# Side-chain swaps in a minibinder against a DinI family protein

The target was a DinI family protein, represented by a sequence that may cover only one of its domains. Its site combined a helix face, neighbouring strands and flanking loops, offering hydrophobic side chains bordered by several acidic ones. Everything said here about structures and binding derives from computational prediction rather than measurement.

Target sequence: MLRIDIIFSSNQKGMMPPGIFEALEKEIDRKLRAQYQDMNVRIAWGTNASMSATGGKNDKDNKKVKEILQEIMEDDGWIPEVEGASDDVEYFDK

Starting sequence of the 92-residue helical minibinder: SFEDEVKEIGNEAFSLVLKQSSLEVIAEALLSMILLLPALREYKRLRKKGRDTKRVLRKVTSSFRAFAENIPNKRDRRRLERKFERALRRFQ

Predicted starting complex, target first:
């Protein structure tokens, strides 16, 4: 089972668009499920940023994960639109 | 456009981090992209509507500078930082 764990530093928590963790988990899952039908993705907040990909059998699996991440960031259409505003997002008033 | 240039610079920076780093280091770069890309989208939206962009531009700038710290090769980091600074000057 390929298991991907991503920890983001919690000091950035207030600046994140709503729903982006769920969207990112979904996009990683969507792109990897075709090749890794037995896989799990988890994204959480923590003290220090980290990422791991465990259960891969070789460097080929790590390379594939990196390729998918690059594809996801190059096509930002999966990122939720910020419409109707967020009532606690600090940008445009200050 | 500024947004297109900065997105291109960010994608190049992310590619460099992916090629030069382990997965453990990549999480910071991933976070930086997730902060940068929505800010660029909002900057474009405000600019097209003729609204004030100064605060979002500061958010873009700070996000990129934090991102650049993740580029392992110093020469690559300086090159991309200079590209970003030139884009800022051109589109102010």
């Amino acid at each position: 089972m390929l298991r991907i764990d991503i920890i983001f530093s919690s000091n950035q928590k207030g600046m994140m668009p709503p729903g982006i963790f769920e969207a990112l988990e979904k996009e990683i899952d969507r792109k990897l499920r075709a090749q890794y039908q037995d896989m799990n993705v988890r994204i959480a907040w923590g003290t220090n940023a980290s990422m791991s990909a465990t259960g891969g059998k070789n460097d080929k699996d790590n390379k594939k994960v990196k390729e998918i991440l690059q594809e996801i960031m190059e096509d930002d259409g999966w990122i939720p639109e910020v419409e109707g505003a967020s009532d606690d997002v600090e940008y445009f008033d200050k | 456009s500024f947004e297109d240039e900065v997105k291109e610079i960010g994608n190049e920076a992310f590619s460099l981090v992916l090629k030069q780093s382990s997965l453990e280091v990549i999480a910071e770069a991933l976070l930086s992209m997730i902060l940068l890309l929505p800010a660029l989208r909002e900057y474009k939206r405000l600019r097209k509507k003729g609204r004030d962009t100064k605060r979002v531009l500061r958010k873009v700038t700070s996000s990129f500078r934090a991102f650049a710290e993740n580029i392992p090769n110093k020469r690559d980091r300086r090159r991309l930082e200079r590209k970003f600074e030139r884009a800022l000057r051109r589109f102010q």

Each variant was compared with its parent sequence, the best design up to that point. All swaps were in the binder, and target residues are identified as such.

## The binder's loop and second helix

S22P was predicted to be helpful and entered the parent sequence. In the loop between the first two helices, S22 had no steady target contact, and P22 only grazed target K66. Nearby, binder L23 gained packing against target N62 and V65, while binder I26 shifted from target K66 to M51 and binder L30 lost target L24. Proline restricts the backbone, so it may have held the loop in a shape that seated L23 better.

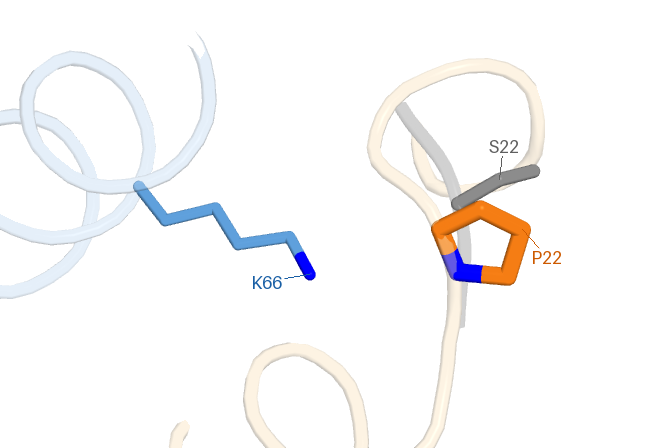
S22P beside target K66, with the old side chain in gray, the new one in orange and the target in blue. The close-ups each come from a single predicted structure, whose polar contacts are dashed; the discussion ignores those that don't recur across predictions.

Together, I34L and R41I in the second helix left predicted binding about the same and were not retained. L34 kept target M16 and I20, lost M73, and reached F8, F21, L24 and W78. I41 lay against target I79 but could not make the arginine's hydrogen bonds to the backbone of target D76 and I79. Broader hydrophobic packing may have offset the polar loss.

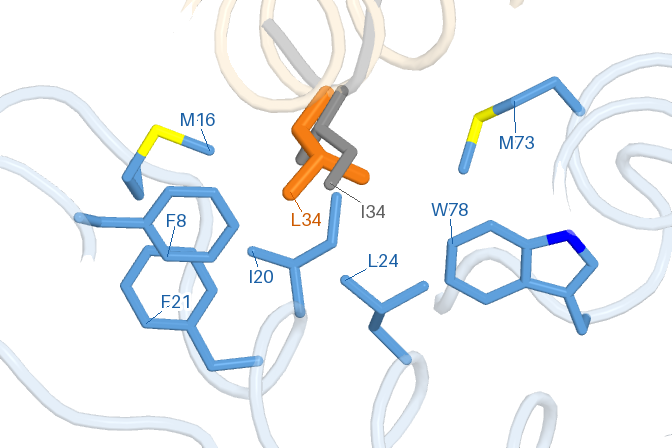
I34L among target F8, M16, I20, F21, L24, M73 and W78.

The pair E28L and L30H was expected to reduce affinity greatly and was discarded. In the parent's second helix, E28 only brushed target A49, whereas L30 sat against target I6, F8, L69 and M73. The variant could not be placed reliably on the target, so its contacts were unknown. A polar histidine in that hydrophobic patch was a plausible cause, although the swaps were not separated.

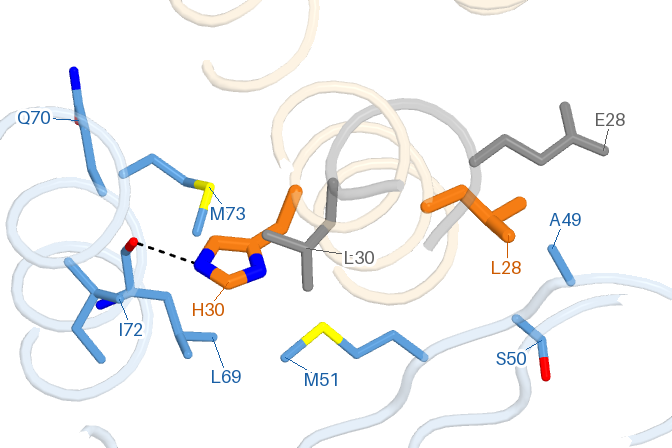
L30H and E28L with target residues including A49, M51, L69 and M73.

With L31A, predicted binding was much stronger, and this variant became the parent sequence. L31, in the second helix, had contacted target F8, Q12 and M16, of which alanine kept only F8. Binder I34 exchanged target M73 for P17, binder L37 gained target D76, and binder L30 lost target I6. The leucine may have been too bulky here, with its removal letting the helix settle more comfortably.

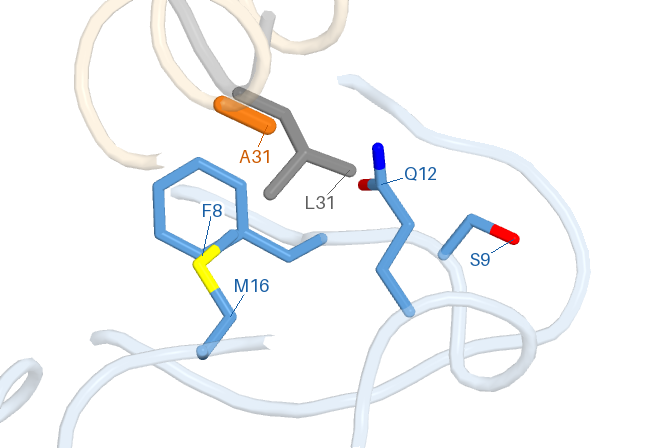
L31A facing target F8, S9, Q12 and M16.

## Around the target helix

Combining N11L and I26V was predicted to be harmless but brought no gain, so the parent stood. In the first helix, N11 had rested on target E74, and leucine added target M73. In the second, the shorter V26 only skimmed target M51 and L69, where I26 had packed against M51.

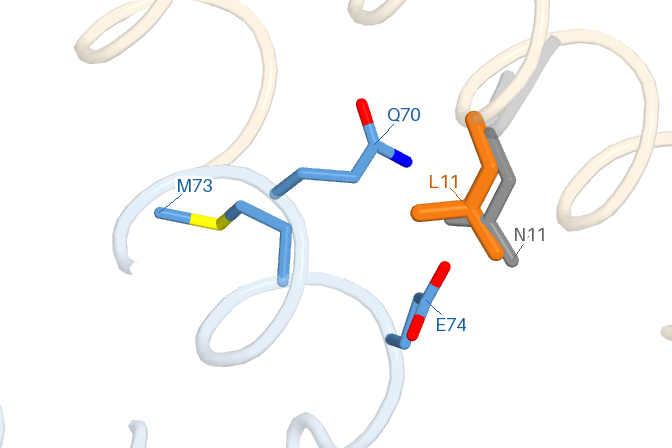
N11L, from the double swap, near target Q70, M73 and E74.

N11L alone also left expected affinity essentially unchanged and was set aside. The leucine again reached target M73 as well as E74, and binder S15 gained a backbone-involving hydrogen bond with target Q70, while binder A27 lost target M51. Extra hydrophobic contact at position 11 appeared to offer little net benefit.

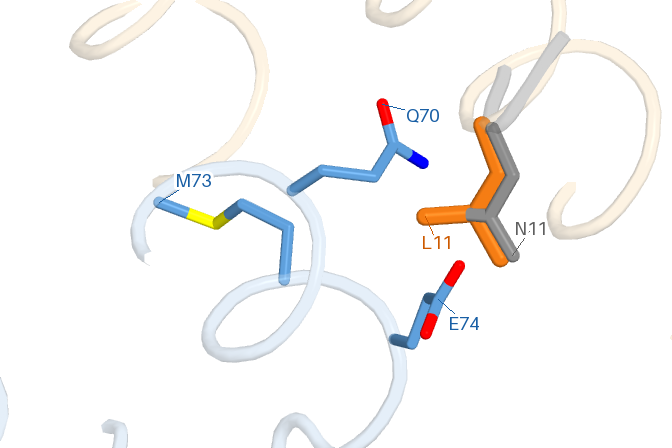
The single swap N11L near target Q70, M73 and E74.

M33G was predicted to be harmless, though it was not adopted. The methionine had leaned on target M73, which glycine scarcely reached. Because glycine both removes the side chain and tends to destabilize helices, this tolerance suggested that position 33 of the second helix contributed little to the interface.

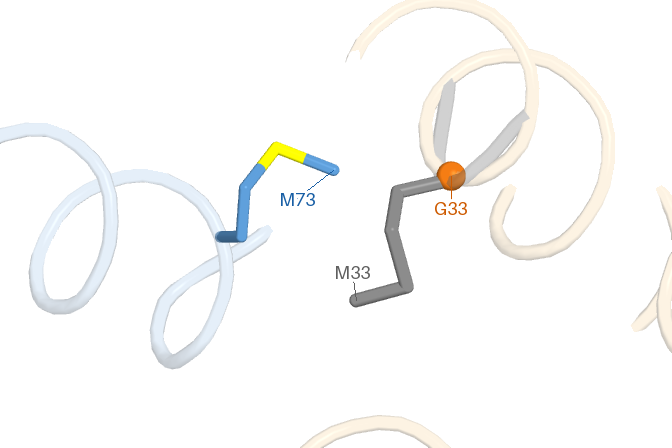
M33G opposite target M73.

On its own, I26V made no appreciable difference to predicted binding, and the parent was kept. Valine, one carbon smaller than isoleucine, still packed against target M51. Elsewhere, binder R45 gained a salt bridge to target E81, and binder K7 lost its hydrogen bond to the backbone of target E74.

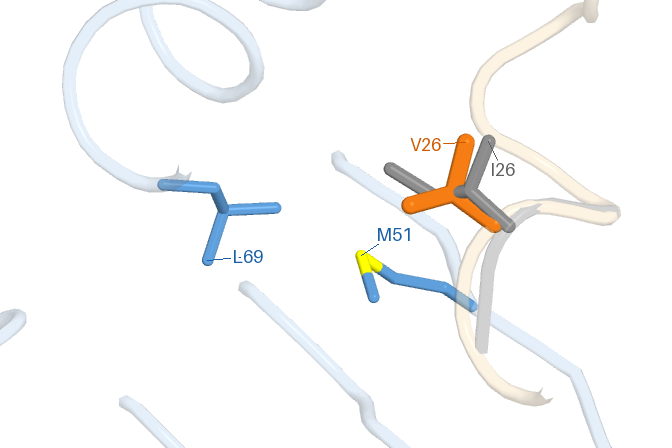
I26V alongside target M51 and L69.

The swap L30M was expected neither to enhance nor to reduce affinity and was not carried forward. Methionine retained the leucine's contacts with target F8 and M73 and extended to target L24 and L69, but binder L23 lost target N62 and binder I26 lost target M51. The patch seemed to accept a longer, flexible hydrophobic side chain without rewarding it.

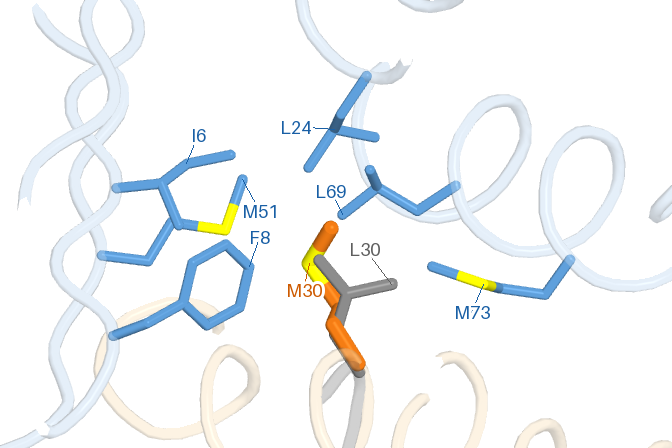
L30M surrounded by target I6, F8, L24, M51, L69 and M73.

## The target strands and acidic loop

Predicted binding was much weaker with L23Y and R41I, and both were dropped. Loop residue L23 had nestled among target M51, A53, N62, V65 and K66. Tyrosine hydrogen-bonded to target N62 but lost V65, and the backbone hydrogen bonds linking binder S21 to target K66 and binder E24 to target M51 disappeared. I41 still touched target I79 but gave up a hydrogen bond to its backbone and salt bridges with target D76 and E81. Since R41I had been tolerated in another background, the bulky tyrosine may have displaced the loop, though either swap could have contributed.

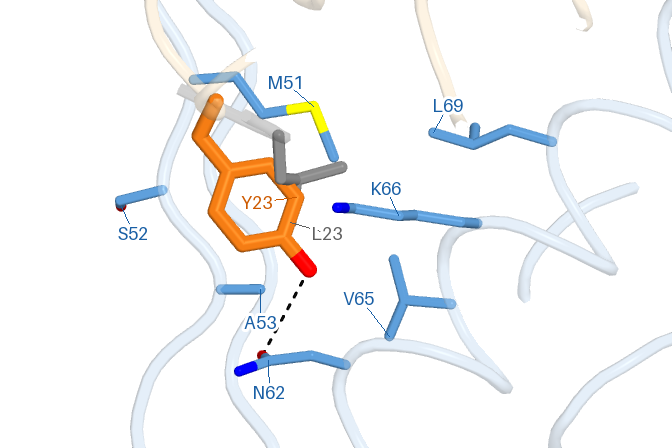
L23Y with target residues including M51, A53, N62, V65 and K66.

The charge-preserving pair D4E and R45K was predicted to be harmless and left the parent in place. Position 4, in the first helix, had no lasting target contact with either side chain. In the second helix, R45 had packed against target A85 and hydrogen-bonded to its backbone, whereas K45 formed a salt bridge with target E81, apparently an even trade.

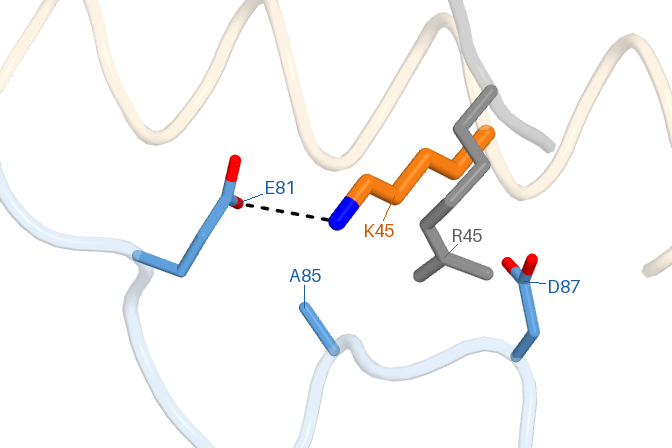
R45K near target E81, A85 and D87.

A27I was predicted to be very harmful and was rejected. Early in the second helix, A27 had fitted against target A49, S50 and M51. Isoleucine kept these and added target I6 and F8, but binder L18 and S21 lost their backbone hydrogen bonds with target K66, as did binder K7 with target E74. The branched side chain probably acted as a wedge, gaining local contact at the expense of the wider fit.

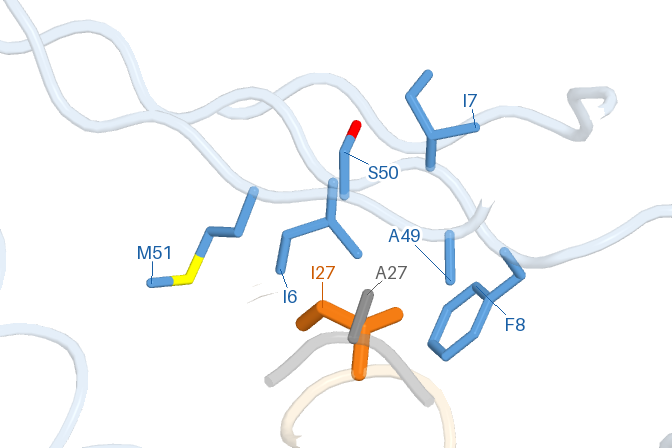
A27I against target I6, I7, F8, A49, S50 and M51.

L23T was expected to reduce affinity and was not kept. Threonine touched target M51 and hydrogen-bonded to its backbone, but lost the leucine's packing against target A53, N62, V65 and K66. The backbone hydrogen bonds of binder S21 and E24 vanished, as in the tyrosine-containing variant. Leucine's size and hydrophobicity thus seemed suited to bridging the target strand and helix while holding the loop in position.

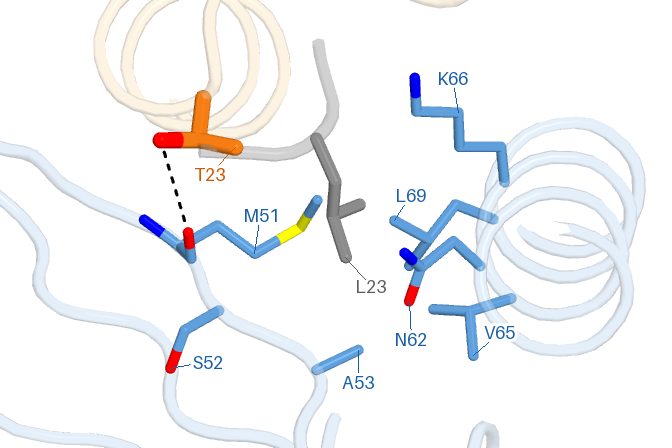
L23T with target residues including M51, A53, N62, V65 and K66.

## The first helix and the interface margins

Predicted binding held steady with F14I, and the parent was unchanged. F14, in the first helix, had covered target L69, Q70 and M73, while isoleucine contacted Q70, M73 and E74. Binder L18 gained target M73, and losses elsewhere included the salt bridge from binder K7 to target D76. An aromatic ring did not appear essential here.

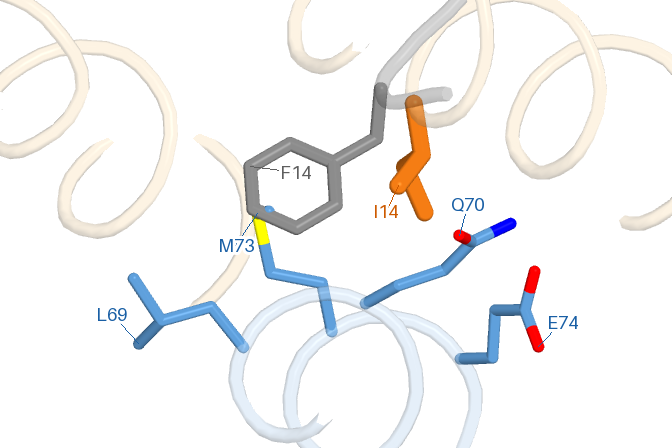
F14I facing target L69, Q70, M73 and E74.

K7I together with E24Y was predicted to be harmful, so neither was retained. K7, in the first helix, had made a salt bridge with target D76 and a hydrogen bond to the backbone of target E74, whereas I7 found no stable partner. Y24 preserved the loop's backbone-to-backbone hydrogen bond with target M51. Losing the lysine's polar contacts was one possible explanation, but a cost from the tyrosine could not be excluded.

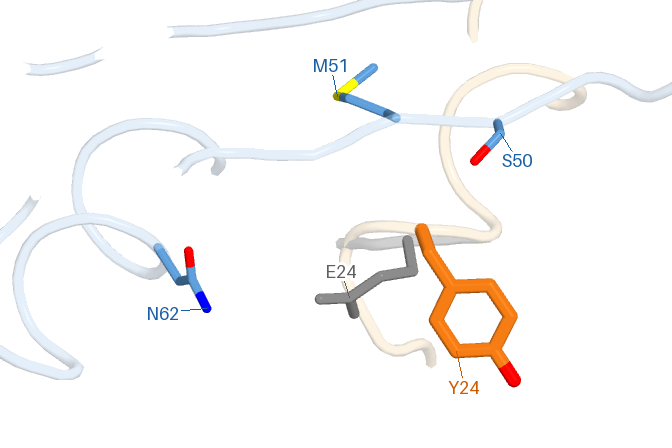
E24Y near target S50, M51 and N62.

The variant carrying K7Q and L37H had about the same expected affinity as the parent and did not replace it. Q7 lost the lysine's salt bridge and hydrogen bond, making only glancing contact with target M73 and E74. In the second helix, H37 lay against target D76 and I79, as leucine had. This suggested that the K7 salt bridge was dispensable, and that its loss alone was unlikely to explain the preceding result.

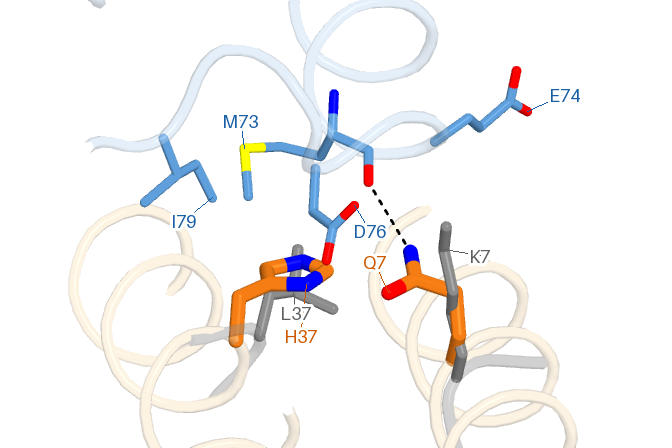
L37H and K7Q with target M73, E74, D76 and I79.

I26V combined with F67L was expected to enhance affinity, and both entered the parent sequence. Position 26 packed against target M51 before and after, while position 67, in the third helix, had no steady target contact in either form. Binder S15 gained a hydrogen bond to target Q70. As I26V alone had been neutral, F67L or the combination may have adjusted the binder's internal packing, but the contacts did not settle the cause.

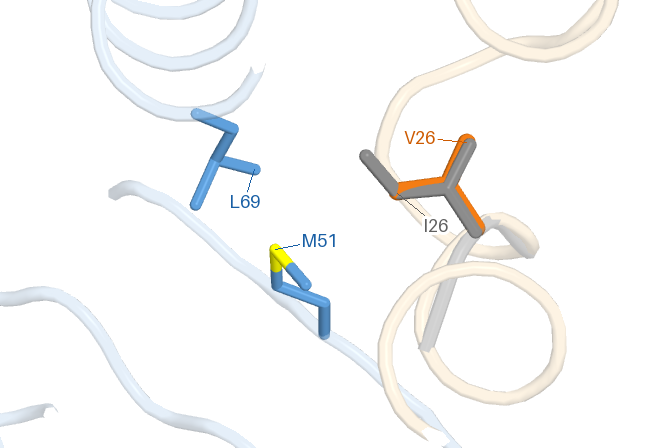
I26V, from the variant with F67L, beside target M51 and L69.

## The whole interface

The best design overall carried S22P, I26V, L31A and F67L. Its predicted binding was much stronger than that of the starting design, and its interface was modelled with confidence.

Final sequence: SFEDEVKEIGNEAFSLVLKQSPLEVVAEALASMILLLPALREYKRLRKKGRDTKRVLRKVTSSFRALAENIPNKRDRRRLERKFERALRRFQ

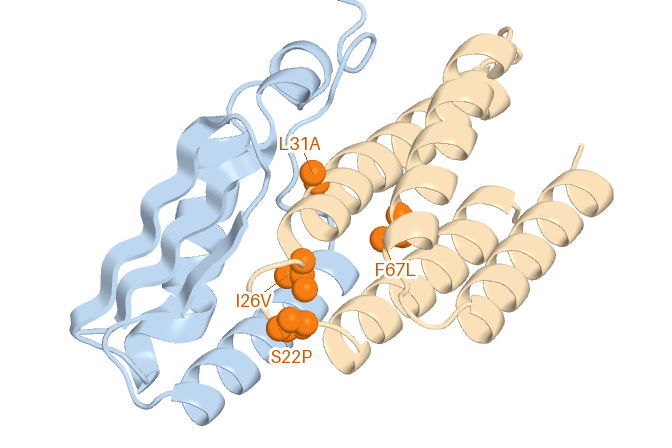
The final complex, with the target in pale blue, the binder in pale orange and the side chains changed by S22P, I26V, L31A and F67L as orange spheres.

The predictions favored a hydrophobic binder face with closely matched side-chain sizes. Binder L23 bridged target M51, A53, N62, V65 and K66, apparently aided by proline at position 22. Position 30 suited leucine or methionine against target F8 and M73, and an aliphatic residue at 34 covered target M16 and I20. Alanine was preferred to the larger residue examined at both 27, against target A49 to M51, and 31, against target F8.

Around this core, the favored model kept backbone hydrogen bonds from binder L18 and S21 to target K66 and from binder E24 to target M51. Binder K7 and R41 complemented the target's acidic loop, although neither was shown to be essential, and positions 11, 14, 26, 33 and 37 tolerated the swaps examined. The predictions argued against bulk at 27 or 31 and a small polar residue at 23. Less certainly, because the evidence came from paired swaps, they also disfavored histidine at 30, tyrosine at 23, and K7I with E24Y. Above all, they favored side chains that filled the hydrophobic site while leaving the binder's loop and backbone seated against the target.